Editing a minibinder against competence damage-inducible protein A

The target was competence damage-inducible protein A from an unclassified Spiroplasma, possibly a single domain of it: MERLIEWAINNNYSISTCESFTGGAFSNALTNVSGSSKAYKGGFVCYSNEFKVDVLKIDIKVIKKYSPVSVEVLTEMLNKTQKILLTDIVIGYTGWAPPLDKKNSDSGLTYYGFKIKDEITIIEYKLEANMDRSHFKTIMIEKLIKQIEKRMI

The starting design was a 63-residue minibinder: MKFPFLKPLSPEDYDPNEKLYLIVPDEYSEEAEKEYKSDDFEQVSEYELNGYTYRKYRLKAKN

Computed backbone of the complex, before any changes:
Amino acid sequence: MERLIEWAINNNYSISTCESFTGGAFSNALTNVSGSSKAYKGGFVCYSNEFKVDVLKIDIKVIKKYSPVSVEVLTEMLNKTQKILLTDIVIGYTGWAPPLDKKNSDSGLTYYGFKIKDEITIIEYKLEANMDRSHFKTIMIEKLIKQIEKRMI
Amino acid sequence: MKFPFLKPLSPEDYDPNEKLYLIVPDEYSEEAEKEYKSDDFEQVSEYELNGYTYRKYRLKAKN
């Protein structure tokens, strides 16, 4: 996390977030770093479809067509957050966290990713075995940090 | 569009347990294909959001 924040400060990049199932855990990890306010501007916890529609102004037809857990909806979450908060970097999550539901084949499906300027990277991860929900959030935070750090020069 | 402090994705970033997608507005697709080698990415689909067309590319495994 410190490496991401230092890189953002050194390049004059601002950061925002649009989280869902992570419940603010990524934003909390950002703010645990002293001096993070120089880069981190704030974010949204988009926990319901109504929040995505009413606050982010995502078209309900997109959510119905693609599911709230999809590349397409996360693309919109990233785009709309960037438009509202005017940041260079947007970090986002959407998904169905554990416990897994054997009756639902999409159980454990998640997308995480980021928009840096005009470029969007989204990663699909599907949890195949049950785990503690809080531990799952920690893993998903670490996964995004590892992925975005690969992009930093 | 080039980002002077942003490292491009490469086959080294492939993870068989995760599907990695690059999402590019159609108007920038030619520029993106020049920056990212076609051997490393495959176009999976296109989709339209708010009147804008996006191309979805997936990072391929190394052979």

The site centred on a target strand running from Glu119 to Tyr125, which paired with the binder's first strand. On one side, the binder's second and third strands met a helical surface including target Val71, Glu72, Thr75 and Glu76. On the other, its long N-terminal loop lay across the target's C-terminal end, around Arg151.

Structures and outcomes alike were computed rather than measured, with each effect reflecting how a model rated the predicted interface. Every round was made from, and compared with, the best design so far, called the parent.

The first round combined D13A, Y21L and Y36F, and predicted binding was weaker. In the parent, binder Asp13 had rested against target Lys150, Tyr21 had touched target Val71 while pairing with the backbone of Ile122, and Tyr36 had hydrogen-bonded to target Glu119 and Arg151. The edits removed a charge, a ring and a hydroxyl, respectively. The variant could not be placed reliably on the target, so its contacts were unknown and no single edit could be blamed.

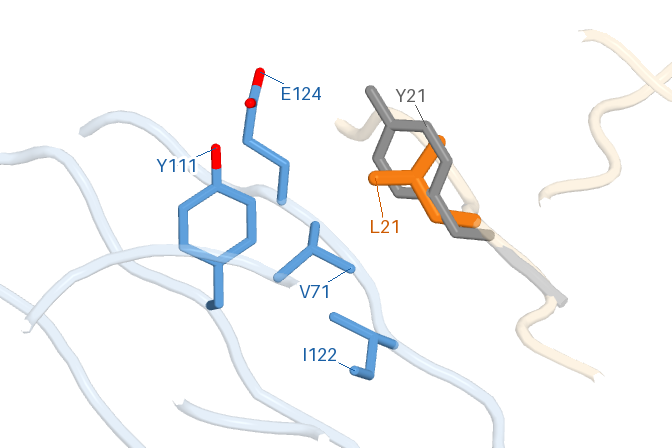
Y21L near target Val71, Ile122 and Glu124, with the old side chain in gray, the new one in orange and target residues in blue. In every panel, a dashed line is a polar contact in that particular model; the discussion ignores those that don't recur across predictions.

With Y21R, L22F and Y36L, the design was predicted to bind far worse. Binder position 21 now offered a charge where a ring had met the target's nonpolar Val71. Leu22, which had touched target Glu119, became bulkier, and Tyr36 again lost its hydrogen-bonding group. No trustworthy pose emerged here either. Both rounds had replaced the same two tyrosines, suggesting that at least one mattered.

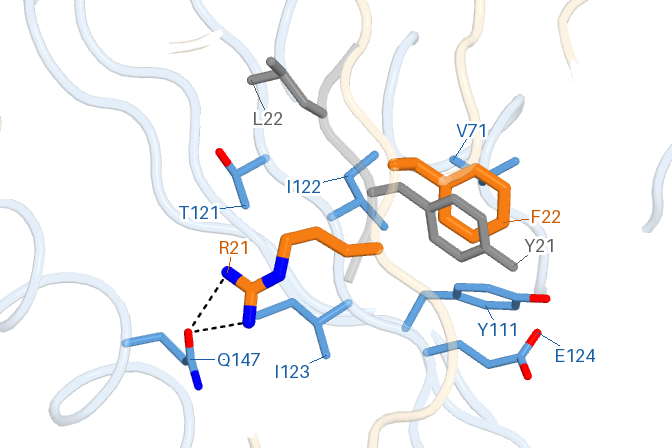
Y21R and L22F with target Val71, Thr121, Ile122, Ile123 and Glu124.

The next set, L20I, S45D and Y47F, was favored by the calculation. In the binder's first strand, Ile20 kept the contact with target Ile123 but gave up Thr121, while nearby binder Ile23 gained contact with target Ile122. In the second strand, Phe47 still lay against target Val71 and Glu72, without the tyrosine's hydrogen bond to Thr75. Asp45 put a negative charge near target Glu72, where serine had made no steady contact, and binder Lys56 lost its salt bridge to that glutamate. Better nonpolar packing may have outweighed these apparent costs, but the edits were never separated. All three entered the parent.

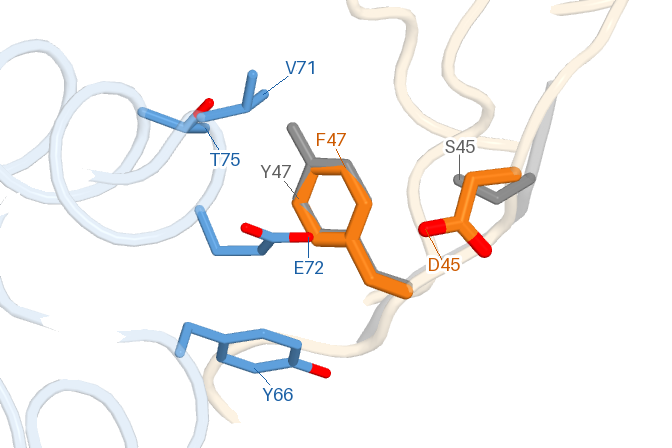
Y47F and S45D with target Tyr66, Val71, Glu72 and Thr75.

K56L left predicted binding about the same. In the binder's third strand, lysine had leaned on target Val71, which the shorter leucine only grazed. With the salt bridge already absent from this parent, there was probably little to lose. The parent kept Lys56.

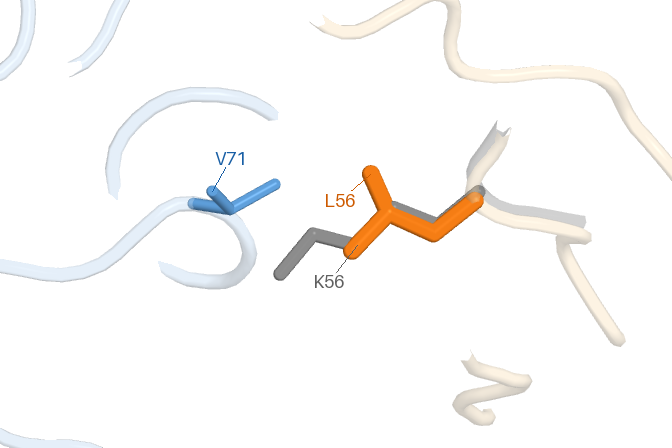
K56L beside target Val71.

L6F was likewise neither favored nor disfavored. Leu6, in the binder's N-terminal loop, had touched target Trp7, Ile116 and Arg151. Phenylalanine kept the first two and exchanged Arg151 for Tyr13. This largely hydrophobic patch seemed to accept either side chain, and leucine stayed.

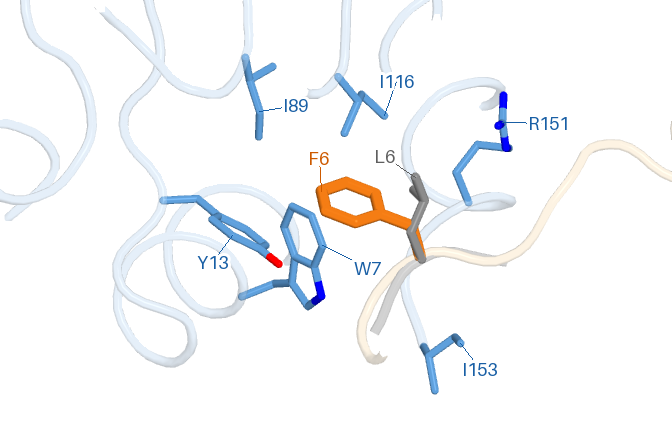
L6F among target Trp7, Tyr13, Ile116, Arg151 and Ile153.

The calculation was also indifferent to L9M. Farther along the same binder loop, methionine lay against target Arg151 just as leucine had, and either can cover the nonpolar stem of an arginine. Binder Phe5 and Leu6 gained backbone hydrogen bonds to target Glu119, while some packing elsewhere disappeared. The edit was not retained.

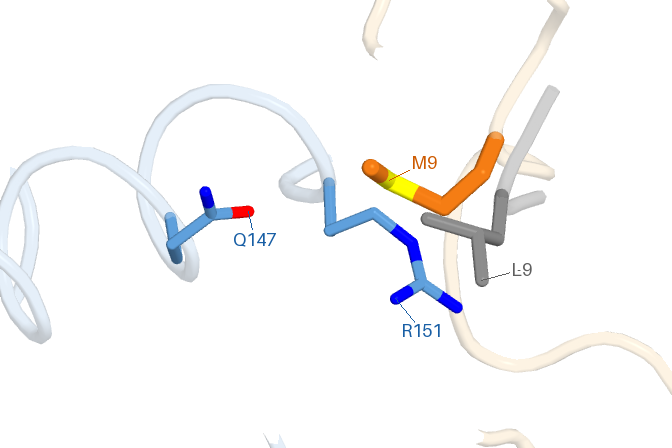
L9M with target Gln147 and Arg151.

After I23V, expected affinity was essentially unchanged. Ile23, in the binder's first strand, had touched target Val71, Ile120 and Ile122. Valine, one carbon smaller, reached only Ile120 but preserved the backbone pairing with it. Binder Phe47 lost contact with target Val71, and binder Lys56 regained its salt bridge to Glu72. A smaller nonpolar residue was apparently tolerated here, though the parent kept isoleucine.

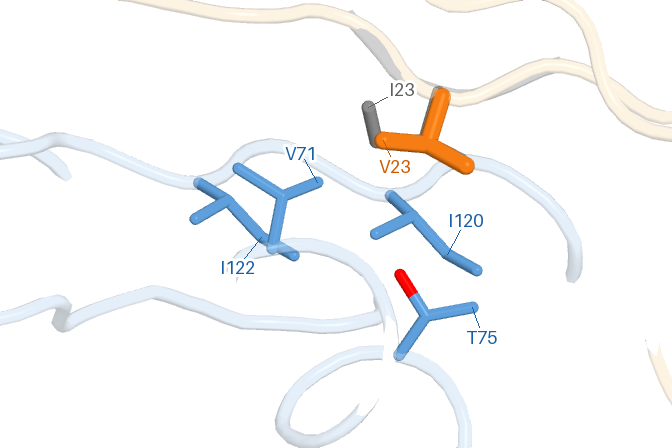
I23V with target Val71, Thr75, Ile120 and Ile122.

E35Y was expected to enhance affinity. Glu35, in the binder's helix, had sat close to target Glu119, pairing two negative charges. Tyrosine removed that opposition and only brushed target Ile153. The N-terminal loop's contacts shifted too: binder Pro4 took over from Lys7 against target Ile153, and Phe5 gained packing and a backbone hydrogen bond with target Glu119. Since the ring itself touched so little, relief of repulsion and a better-seated loop were the likelier explanations. Tyr35 was carried forward.

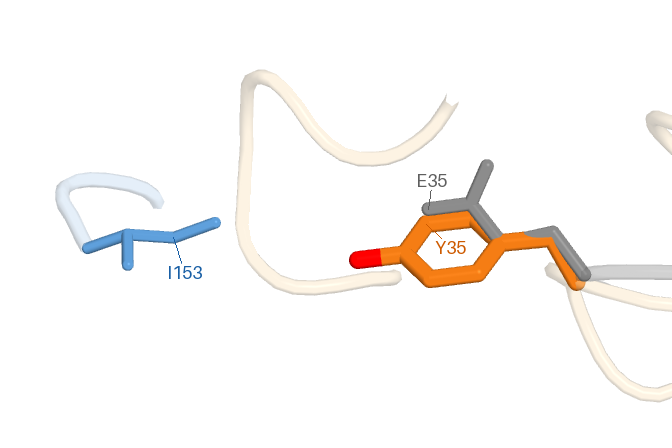
E35Y near target Ile153.

I23Q made predicted binding much weaker. Glutamine kept the backbone pairing and packing with target Ile120 and added a hydrogen bond to Thr75, but lost Val71 and Ile122. Valine had lost those same contacts without penalty, so their absence alone was a poor explanation. More plausibly, a polar amide was costly among hydrophobic residues, since burying it means stripping away water, and the new hydrogen bond did not repay that cost. The edit was dropped.

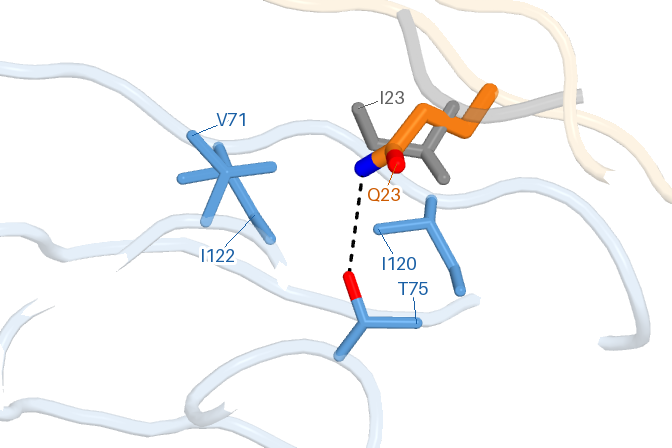
I23Q with target Val71, Thr75, Ile120 and Ile122.

D15E made no real difference to predicted binding. The binder's loop aspartate had lacked a steady partner, whereas the longer glutamate formed a salt bridge with target Lys146. Such pairs often add little at an interface's edge, where water competes for both charges. Asp15 remained.

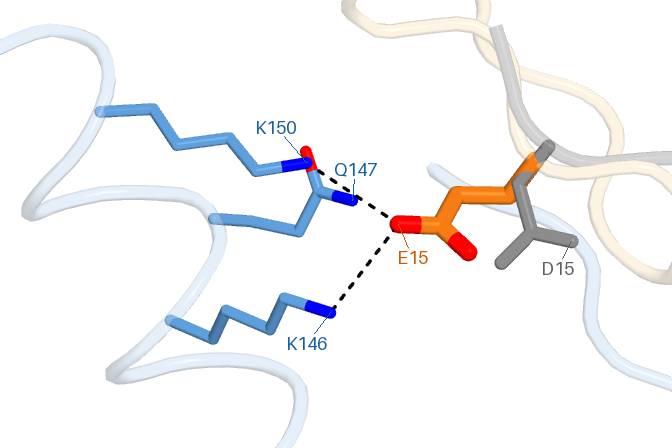
D15E with target Lys146, Gln147 and Lys150.

The calculation strongly disfavored F47N. The ring on the binder's second strand had covered target Val71 and Glu72, while asparagine made only glancing contact with Tyr66 and Glu72. Binder Pro25 and Tyr28 found contacts with target Asp118, but Pro4 and Phe5 lost packing. Tyrosine and phenylalanine had both reached Val71, suggesting that this position needed a broad ring that a small amide could not replace. Phe47 stayed.

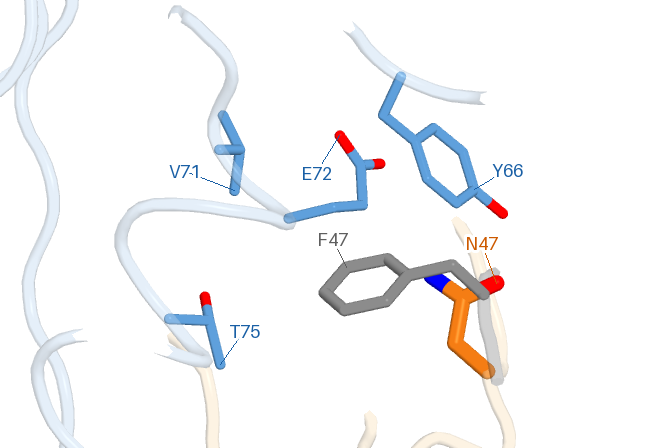
F47N with target Tyr66, Val71, Glu72 and Thr75.

K7W was expected to reduce affinity. Lys7, in the binder's loop, had made backbone hydrogen bonds with target Arg151 and touched both Arg151 and Met152. Tryptophan preserved the Arg151 interactions, traded packing on Met152 for Ile153, and hydrogen-bonded to the Met152 backbone. These contacts did not explain the decline, and the parent kept its lysine.

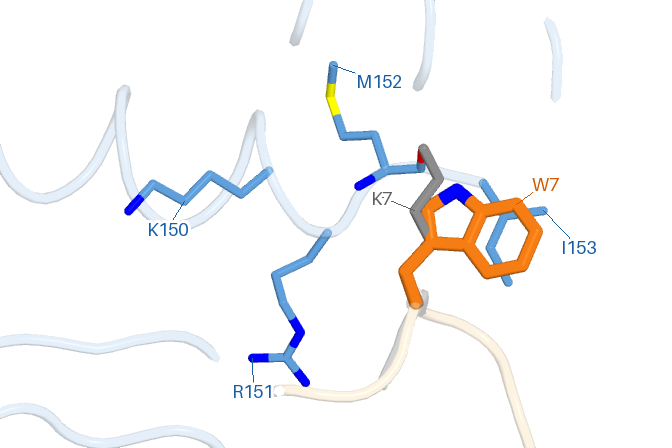
K7W with target Lys150, Arg151, Met152 and Ile153.

The L49K variant was predicted to bind much worse. Leu49, on the binder's second strand, had nestled among target Val62, Thr75 and Glu76. Lysine formed a salt bridge with Glu76 but abandoned the other two and approached the like-charged target Lys80. Binder Tyr21 and Ile23 also lost packing on target Ile122. A charge pair was apparently a poor exchange for a fitted hydrophobic side chain, and leucine was retained.

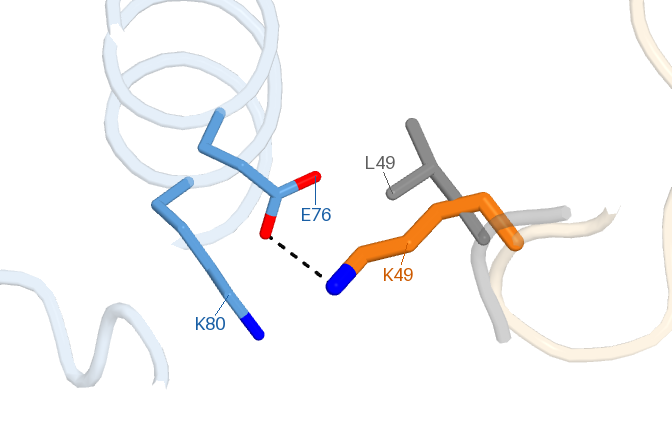
L49K with target Glu76 and Lys80, with the old binder laid onto the new pose.

Predicted binding was weaker with I20Q. Glutamine still touched target Ile123 from the binder's first strand and added a hydrogen bond to target Lys150, but binder Glu18 lost packing on target Tyr112 and Ile123. A nonpolar side chain, such as the earlier leucine or the current isoleucine, probably suited Ile123 better than an amide did. Ile20 stayed.

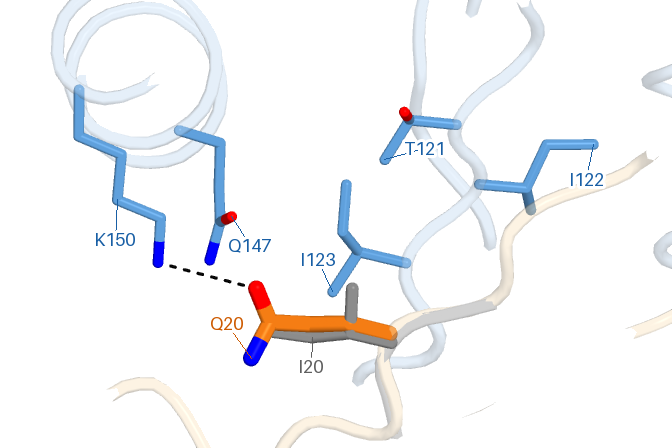
I20Q with target Thr121, Ile123, Gln147 and Lys150.

Together, L6F, K7E and L49F were strongly disfavored by the calculation. Binder Phe6 kept target Ile116 and Arg151, lost Phe114, and reached Trp7 and Glu119. Glu7 reversed a charge and lost both a hydrogen bond to target Arg151 and contact with Met152. Phe49 kept target Val62 and Glu76 but traded Thr75 for Tyr66 and Glu72. L6F alone had been neutral in an earlier parent, which cast suspicion on the other two without distinguishing between them. None was kept.

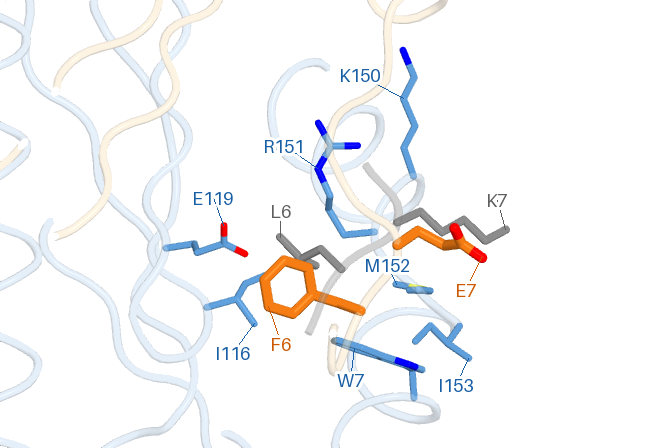
L6F and K7E with target Trp7, Ile116, Glu119, Arg151, Met152 and Ile153.

The combination of E18F, K19S and Y35W was expected to reduce affinity sharply. At binder position 18, just before the first strand, phenylalanine still touched target Ile123 and Tyr125 but lost the glutamate's salt bridge to Lys143 and its hydrogen bond and packing with Tyr112. Ser19 preserved backbone pairing with target Glu124 but lost the lysine's packing and salt bridge. Trp35 made no steady contact. The lost polar pairs were a plausible cause, although no edit was tested alone. The parent was unchanged.

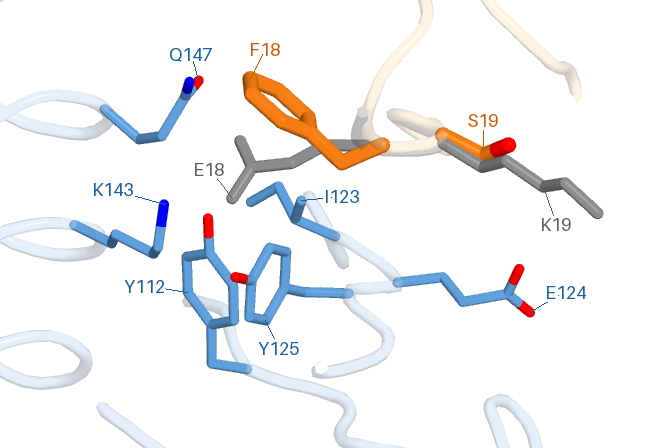
E18F and K19S with target Tyr112, Ile123, Glu124, Tyr125 and Lys143.

The best design overall carried L20I, E35Y, S45D and Y47F, had a confidently modelled interface, and was predicted to bind far better than the start: MKFPFLKPLSPEDYDPNEKIYLIVPDEYSEEAEKYYKSDDFEQVDEFELNGYTYRKYRLKAKN

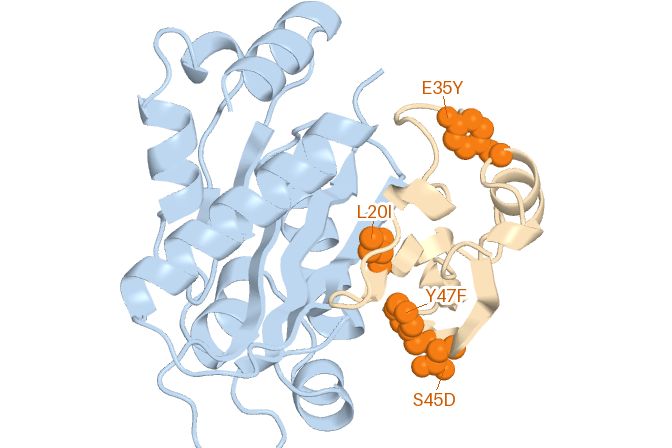
The whole final complex, with the target in pale blue, the binder in pale orange and side chains that differ from the start as orange spheres.

For this target, the predictions favored a binder strand paired through residues 19, 21 and 23 with the backbone of target Glu124, Ile122 and Ile120, surrounded by hydrophobic packing. That meant a nonpolar residue at binder position 20 against target Ile123, isoleucine or valine at 23, an aromatic ring at 47 over target Val71, and leucine at 49 against target Val62 and Thr75. They also favored keeping Lys7 beside target Arg151, and tyrosine over glutamate at 35, near target Glu119. Grouped edits gave less certain support for keeping binder Tyr21 and Tyr36, along with Glu18 and Lys19 opposite target Lys143 and Glu124. Binder positions 6, 9, 15 and 56 tolerated the single edits tried. The main thing to avoid was a polar or charged replacement at 20, 23, 47 or 49: predicted binding fell in each case, even when the new side chain gained a hydrogen bond or salt bridge.